# Interface mutations in a nanobody designed against a Paraferrimonas prephenate dehydrogenase

Target, prephenate dehydrogenase from Paraferrimonas (possibly a single domain): MATDTVLAQIRASLQTAYRQVHDADKTLEQLGQKGHANFGKIFKADQGFTAESNRFMPYLEEVVSDYDKLAASEQLDPEQLKPLVSKLGLLLNTLAQFKQQLSGAQKSQS

Starting nanobody, numbered sequentially along the chain: QVQLVETGGGLVQPGGSLRLSCTASGFTSSIAMMTWYRQAPGKQRELVAVIFPGIGFTNYTDSVRGRFTISRDNTKNMVYLQMNSLKPEDTAVYYCNVGSSGSWGQGTQVTVSS

In silico complex, binder last:
């Protein structure tokens, strides 16, 4: 796969992730305002992220920063690409799980 | 130390236009994300627009989509918010931010009044 095609696919995934991150962070803010327990960090220190936050947006910003560094190189450096893809995948999977947990909590399962 | 200065606010009639500017300084590296937020009296600060220049991506909150445009001058570390077709509900203090920093500028007041 050509370098430009890989970068375009990652860029498209990051653009899609933004909407999910924005919606998830809005929900987390609303839950906090209703007096629910303070949310811990989204990802643990050993999951590859340097950011530490109880919101998703700082983690998305980190992956976009990784993308900017990768895209500035003339060739796709595997040592930069692997952590980027791993963090992006973890972020997207966690966003999907978060959304599913909200749906289950609102719909009674009897 | 990151410093943010917002300018360009003012009083404008409904349907009017304003262009906000944000000058960011104190950076030693490139910035992945730039945002505009706004806060109306008695309300929480809300995201208005975001730009990720390196991936060519912009997005907007629904209430301003099609009326506001975020842009960046890459040569000057400046971010703009072009606001057209302004409505009274756009009245707020507008803030820019860079990255996920906890620092905010003073903001610039936008008042849309008939």
């Amino acid at each position: 796969m050509a370098t430009d095609t890989v970068l375009a696919q990652i860029r498209a995934s990051l653009q899609t992730a933004y909407r999910q991150v924005h919606d998830a962070d809005k929900t987390l803010e609303q839950l906090g305002q209703k007096g629910h327990a303070n949310f811990g960090k989204i990802f643990k220190a050993d999951q590859g992220f340097t950011a530490e936050s109880n919101r998703f947006m700082p983690y998305l910003e980190e992956v976009v920063s990784d993308y900017d560094k990768l895209a500035a190189s003339e060739q796709l450096d595997p040592e930069q690409l692997k952590p980027l893809v791993s963090k992006l995948g973890l972020l997207l999977n966690t966003l999907a799980q978060f959304k599913q947990q909200l749906s289950g909590a609102q719909k009674s399962q009897s | 130390q990151v410093q943010l200065v917002e300018t360009g606010g003012g009083l404008v009639q409904p349907g009017g236009s304003l262009r906000l500017s944000c000058t960011a300084s104190g950076f030693t590296s490139s910035i992945a994300m730039m945002t505009w937020y706004r806060q109306a009296p008695g309300k929480q600060r809300e995201l208005v627009a975001v730009i990720f220049p390196g991936i060519g991506f912009t997005n907007y909150t629904d209430s301003v989509r099609g009326r506001f445009t975020i842009s960046r001058d890459n040569t000057k570390n400046m971010v703009y918010l072009q606001m057209n077709s302004l409505k009274p509900e756009d009245t707020a203090v507008y803030y820019c931010n860079v990255g996920s920093s906890g620092s905010w500028g003073q903001g610039t007041q936008v008042t849309v009044s008939s």

All structures here are computer models, and the effects on binding are predicted from their interfaces rather than measured.

## V50Y+N59F

The predicted effect of V50Y+N59F is negative, and the starting design remains the parent. In the parent, Val50 and Asn59 of CDR2 both rest against the target's Tyr18. The mutant has no reliably modelled binding pose, so its contacts cannot be read. Two new aromatic rings may crowd the tyrosine, although neither mutation is tested separately.

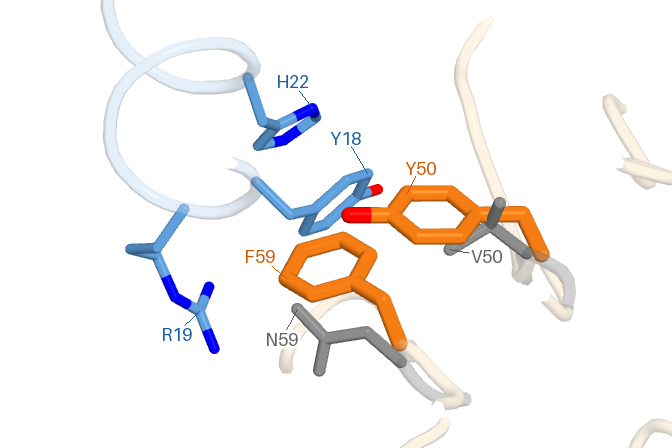
V50Y+N59F is laid onto the parent's pose near target Tyr18, Arg19 and His22, with old side chains in gray, new ones in orange and target residues in blue. The close-ups each come from a single predicted structure, whose polar contacts are dashed; only those that persist from model to model count as bonds in the text.

## G54A

G54A has a positive predicted effect. Gly54 in CDR2 only grazes the target's Tyr67 and Asp68, whereas alanine packs against Asp68. In CDR1, the nanobody's Ala32 also gains a contact with target Glu61. The added methyl group probably fills a small gap, and it may also restrict the loop's flexibility. This mutant becomes the parent.

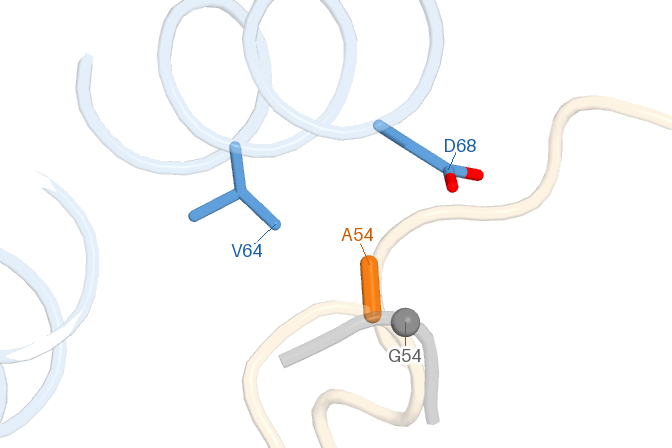
G54A is shown with target Val64 and Asp68.

## F52L+F57L

For F52L+F57L, the predicted effect is negative. Both CDR2 positions keep their partners on the target: residue 52 still touches Tyr18 and Val64, and residue 57 still touches Gln15 and Tyr18. The contacts therefore do not explain the loss. Leucine is hydrophobic but lacks the broad, flat face of phenylalanine, which may fit better around a tyrosine. The parent keeps both rings.

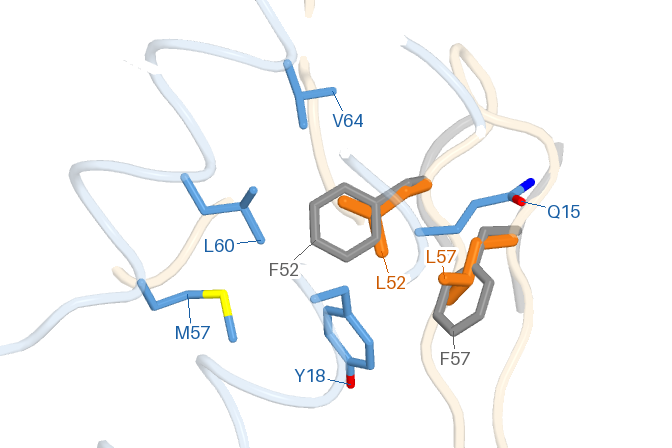
F52L+F57L is shown among target Gln15, Tyr18, Met57, Leu60 and Val64.

## S100N

S100N has a strongly negative predicted effect and is discarded. Ser100 in CDR3 packs against the target's Pro58 and makes two hydrogen bonds to Glu61, one involving the backbone. With asparagine, the model no longer settles on a dependable pose. An amide can also donate hydrogen bonds, so the result suggests that the short reach of the serine hydroxyl matters as well as its polarity.

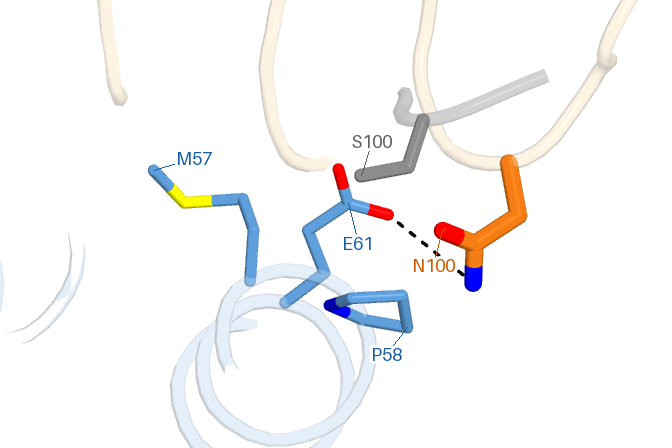
S100N is shown beside target Met57, Pro58 and Glu61.

## F52I+G99A

Combining F52I with G99A gives a large negative predicted effect, and the parent is retained. Phe52 lies against the target's Tyr18 and Val64, while Gly99 in CDR3 just brushes Glu61. The mutant's placement on the target is uncertain. Isoleucine branches close to the backbone and may be a poor substitute for the ring, but a contribution from Ala99 cannot be excluded.

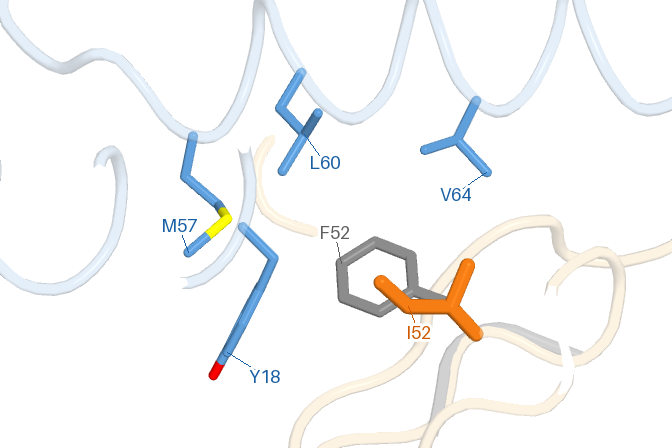
The F52I mutation is shown with target Tyr18, Met57, Leu60 and Val64.

## I55V+F57L

The predicted effect of I55V+F57L is strongly negative, so neither mutation is kept. Ile55 in CDR2 has an extensive footprint, touching the target's Arg11, Leu14, Gln15, Val64 and Tyr67 and forming a backbone hydrogen bond to Gln15. Nearby, the nanobody's Phe57 covers target Gln15 and Tyr18. No convincing pose emerges once both are made smaller. The earlier mutant containing F57L did keep its pose, which casts suspicion on the shorter valine without isolating its effect.

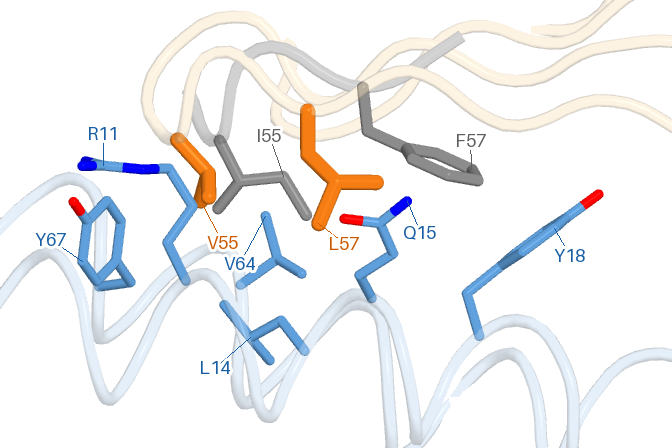
I55V+F57L is shown with target Arg11, Leu14, Gln15, Tyr18, Val64 and Tyr67.

## V50M

On its own, V50M produces a large negative predicted effect and is dropped. The parent's valine contacts the target's Tyr18, but the methionine mutant cannot be positioned with confidence. Methionine is also hydrophobic, so its length or shape is the likelier problem. Together with the earlier tyrosine substitution, this suggests that position 50 has room only for a compact side chain.

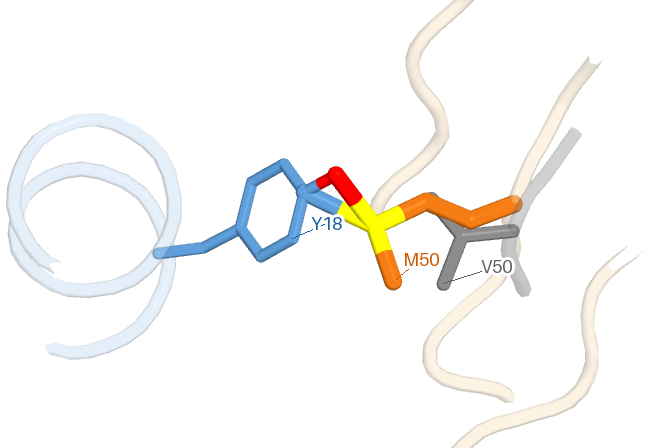
V50M is shown next to target Tyr18.

## N59L+S100H

With N59L+S100H, the predicted effect is strongly negative, and the parent stands. The mutations alter both Asn59, which touches the target's Tyr18, and Ser100, which hydrogen bonds to Glu61. The resulting complex is too uncertain to interpret. A bulky histidine could disturb the serine's close fit, as asparagine appears to, but the leucine's share of the loss is unknown.

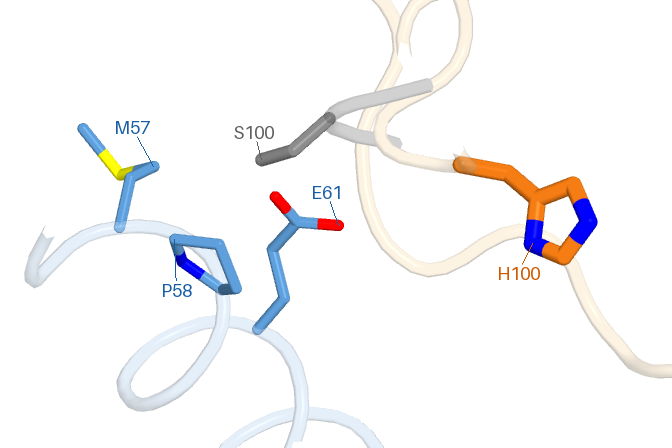
The S100H mutation is laid onto the parent's pose beside target Met57, Pro58 and Glu61.

## M33L

M33L is strongly negative in its predicted effect and is not carried forward. Met33 in CDR1 lies against the target's Met57 and Glu61, and with leucine no well-defined pose is found. The two side chains are similar in size and hydrophobicity, but methionine is unbranched and flexible. The site may need a slender chain that can bend between its neighbours.

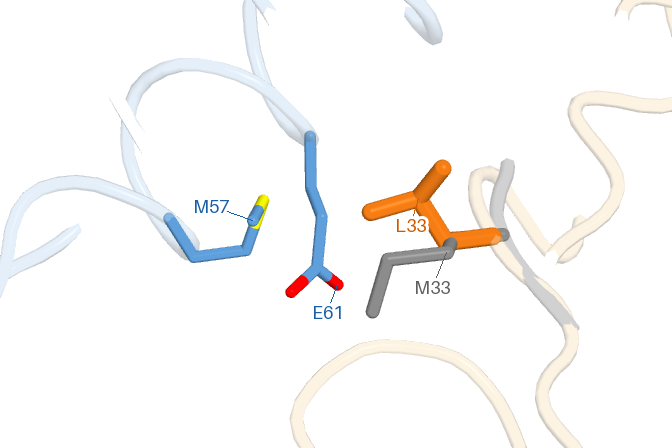
M33L is superimposed on the parent's pose with target Met57 and Glu61.

## S30A

The predicted effect of S30A is essentially neutral. Neither serine nor alanine at this CDR1 position makes a persistent contact with the target, so removing the hydroxyl appears to cost little in this parent. With no gain from the mutation, Ser30 stays.

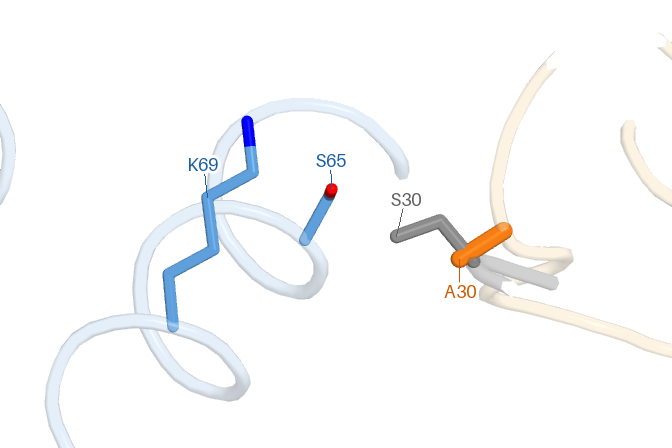
S30A is shown with target Ser65 and Lys69.

## S100R

S100R gives a large negative predicted effect, leaving the parent unchanged. Arginine could in principle replace the serine's hydrogen bonds to target Glu61 with a salt bridge, yet the mutant yields no credible pose. All three replacements for Ser100 are larger than serine, and all three mutants lose the pose. Space at this position seems too tight for a complementary charge to help.

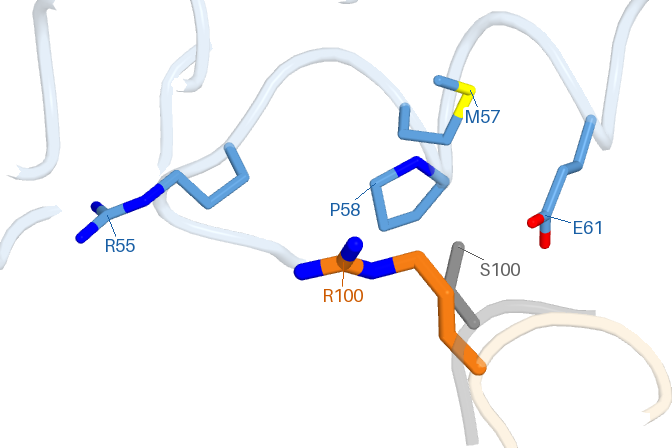
S100R is shown among target Arg55, Met57, Pro58 and Glu61.

## G56R

For G56R, the predicted effect is strongly positive. Gly56 in CDR2 makes only glancing contact with the target's Gln15, while the new arginine packs against target Arg11. This brings two positive charges close together, which would ordinarily be unfavorable. Arginines can, however, stack their flat guanidinium groups and pack their aliphatic stems, and the added contact may outweigh the repulsion. The mutant becomes the parent, carrying G54A+G56R.

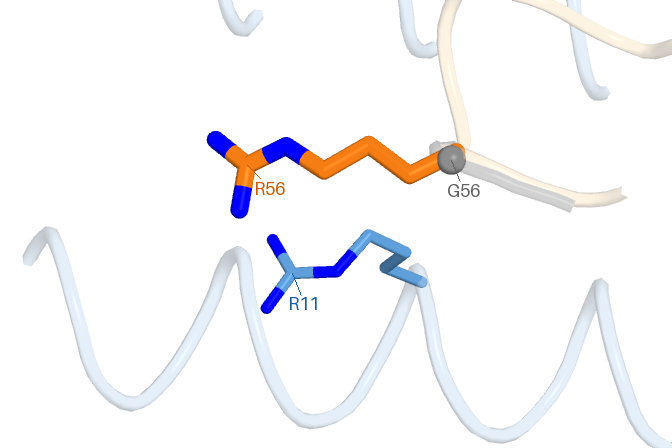
G56R is shown beside target Arg11.

## A32G+I55T

A32G+I55T has a strongly negative predicted effect and is set aside. Ala32 packs against the target's Glu61 and Val64, and glycine removes its only side-chain carbon. Threonine shortens residue 55 and brings a hydroxyl to the largely nonpolar patch formed by target Leu14, Val64 and Tyr67. Either loss of packing could explain why the mutant has no trustworthy pose.

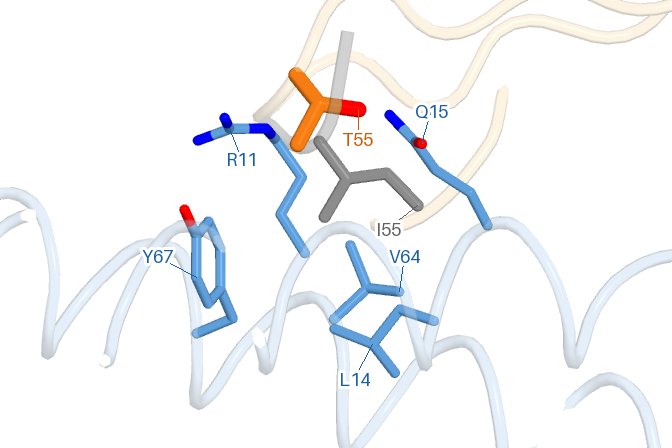
The I55T mutation is laid onto the parent's pose among target Arg11, Leu14, Gln15, Val64 and Tyr67.

## I55L+N59M

Pairing I55L with N59M also has a large negative predicted effect, and the parent is kept. Leucine preserves the volume of Ile55 but moves its branch point, while methionine puts a longer chain where Asn59 meets the target's Tyr18. The model cannot place this mutant reliably. The patch around target Leu14 and Val64 may require the particular shape of isoleucine, although positions 55 and 59 are only ever changed alongside another residue.

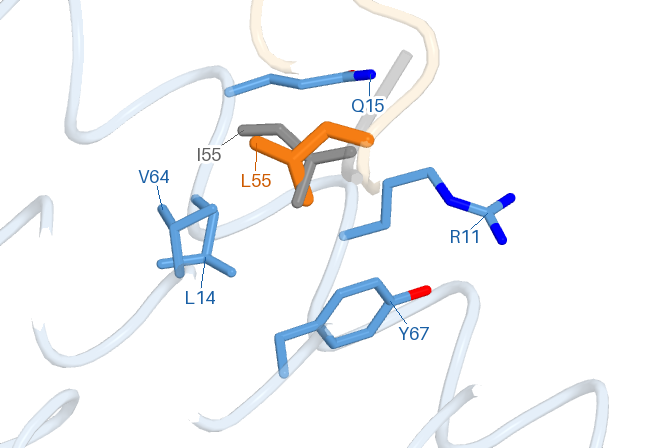
The I55L mutation is shown with target Arg11, Leu14, Gln15, Val64 and Tyr67.

## M33K+G99N

The predicted effect of M33K+G99N is positive. Lys33 preserves the methionine's packing against the target's Met57 and Glu61 and adds a salt bridge to Glu61. Unlike leucine, lysine is unbranched, which fits the idea that this site prefers a slender chain. Asn99 packs against the same glutamate, which glycine had scarcely reached, and the nanobody's Ser30 gains a hydrogen bond to target Ser65. The benefit cannot be assigned to either mutation from this comparison, and both pass into the new parent.

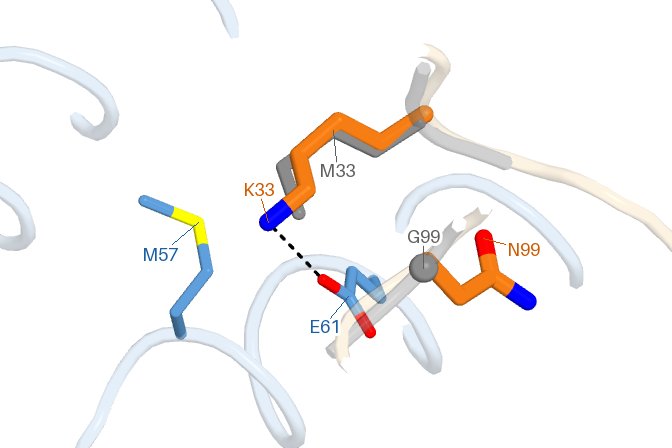
M33K+G99N is shown with target Met57 and Glu61.

## N99A

N99A has a negative predicted effect. Alanine makes only marginal contact with the target's Glu61, where asparagine packed against it, and the hydrogen bond from nanobody Ser30 to target Ser65 disappears. With Lys33 held constant, this shows that the model prefers asparagine to alanine at position 99, perhaps because its longer side chain helps seat the neighbouring loops. The parent retains Asn99.

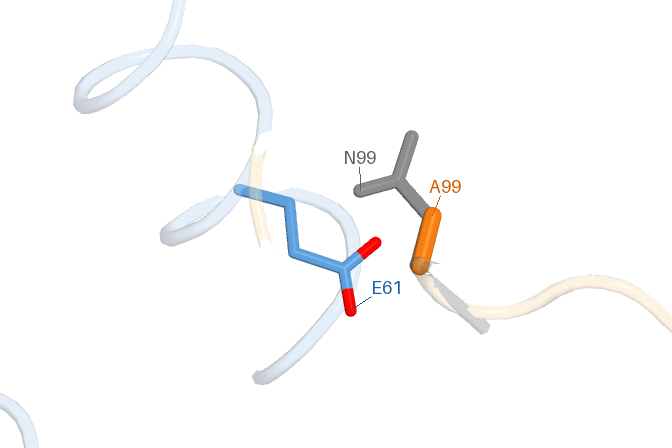
N99A is shown beside target Glu61.

## The final design and what the target wants

The best design carries M33K+G54A+G56R+G99N. Its interface is modelled with confidence, and its predicted binding is much better than that of the starting nanobody.

Final sequence: QVQLVETGGGLVQPGGSLRLSCTASGFTSSIAKMTWYRQAPGKQRELVAVIFPAIRFTNYTDSVRGRFTISRDNTKNMVYLQMNSLKPEDTAVYYCNVNSSGSWGQGTQVTVSS

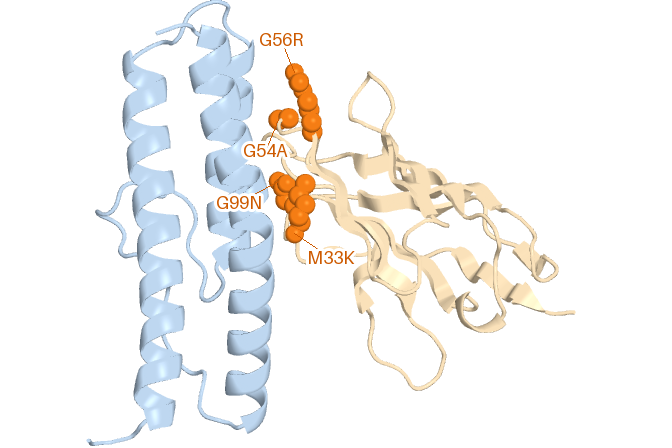
The whole final complex is shown with the target in pale blue, the nanobody in pale orange and the side chains that differ from the start as orange spheres.

On this helical surface, the predictions favor a closely fitted, mostly hydrophobic CDR2. Ile55 reaches the patch around the target's Leu14, Val64 and Tyr67. Aromatic Phe52 and Phe57 meet target Tyr18, along with compact Val50 and Asn59. Of these positions, only 50 is tested alone, so the evidence for the others is less direct. Two CDR2 glycines offer room for more contact: alanine at 54 reaches target Asp68, and arginine at 56 packs against target Arg11 despite their like charges.

The second focus is the target's Glu61. Here the predictions favor a small hydrogen-bonding serine at nanobody position 100, asparagine at 99 and an unbranched chain at 33, where lysine forms a salt bridge. Ala32 adds close packing, and Ser30 supplies a peripheral hydrogen bond to target Ser65.

The predictions disfavor larger residues at positions 50 and 100, branched leucine at 33, and combinations that remove the CDR2 phenylalanines or reshape Ile55. They favor keeping this core intact and adding contacts from residues that only just reach the target.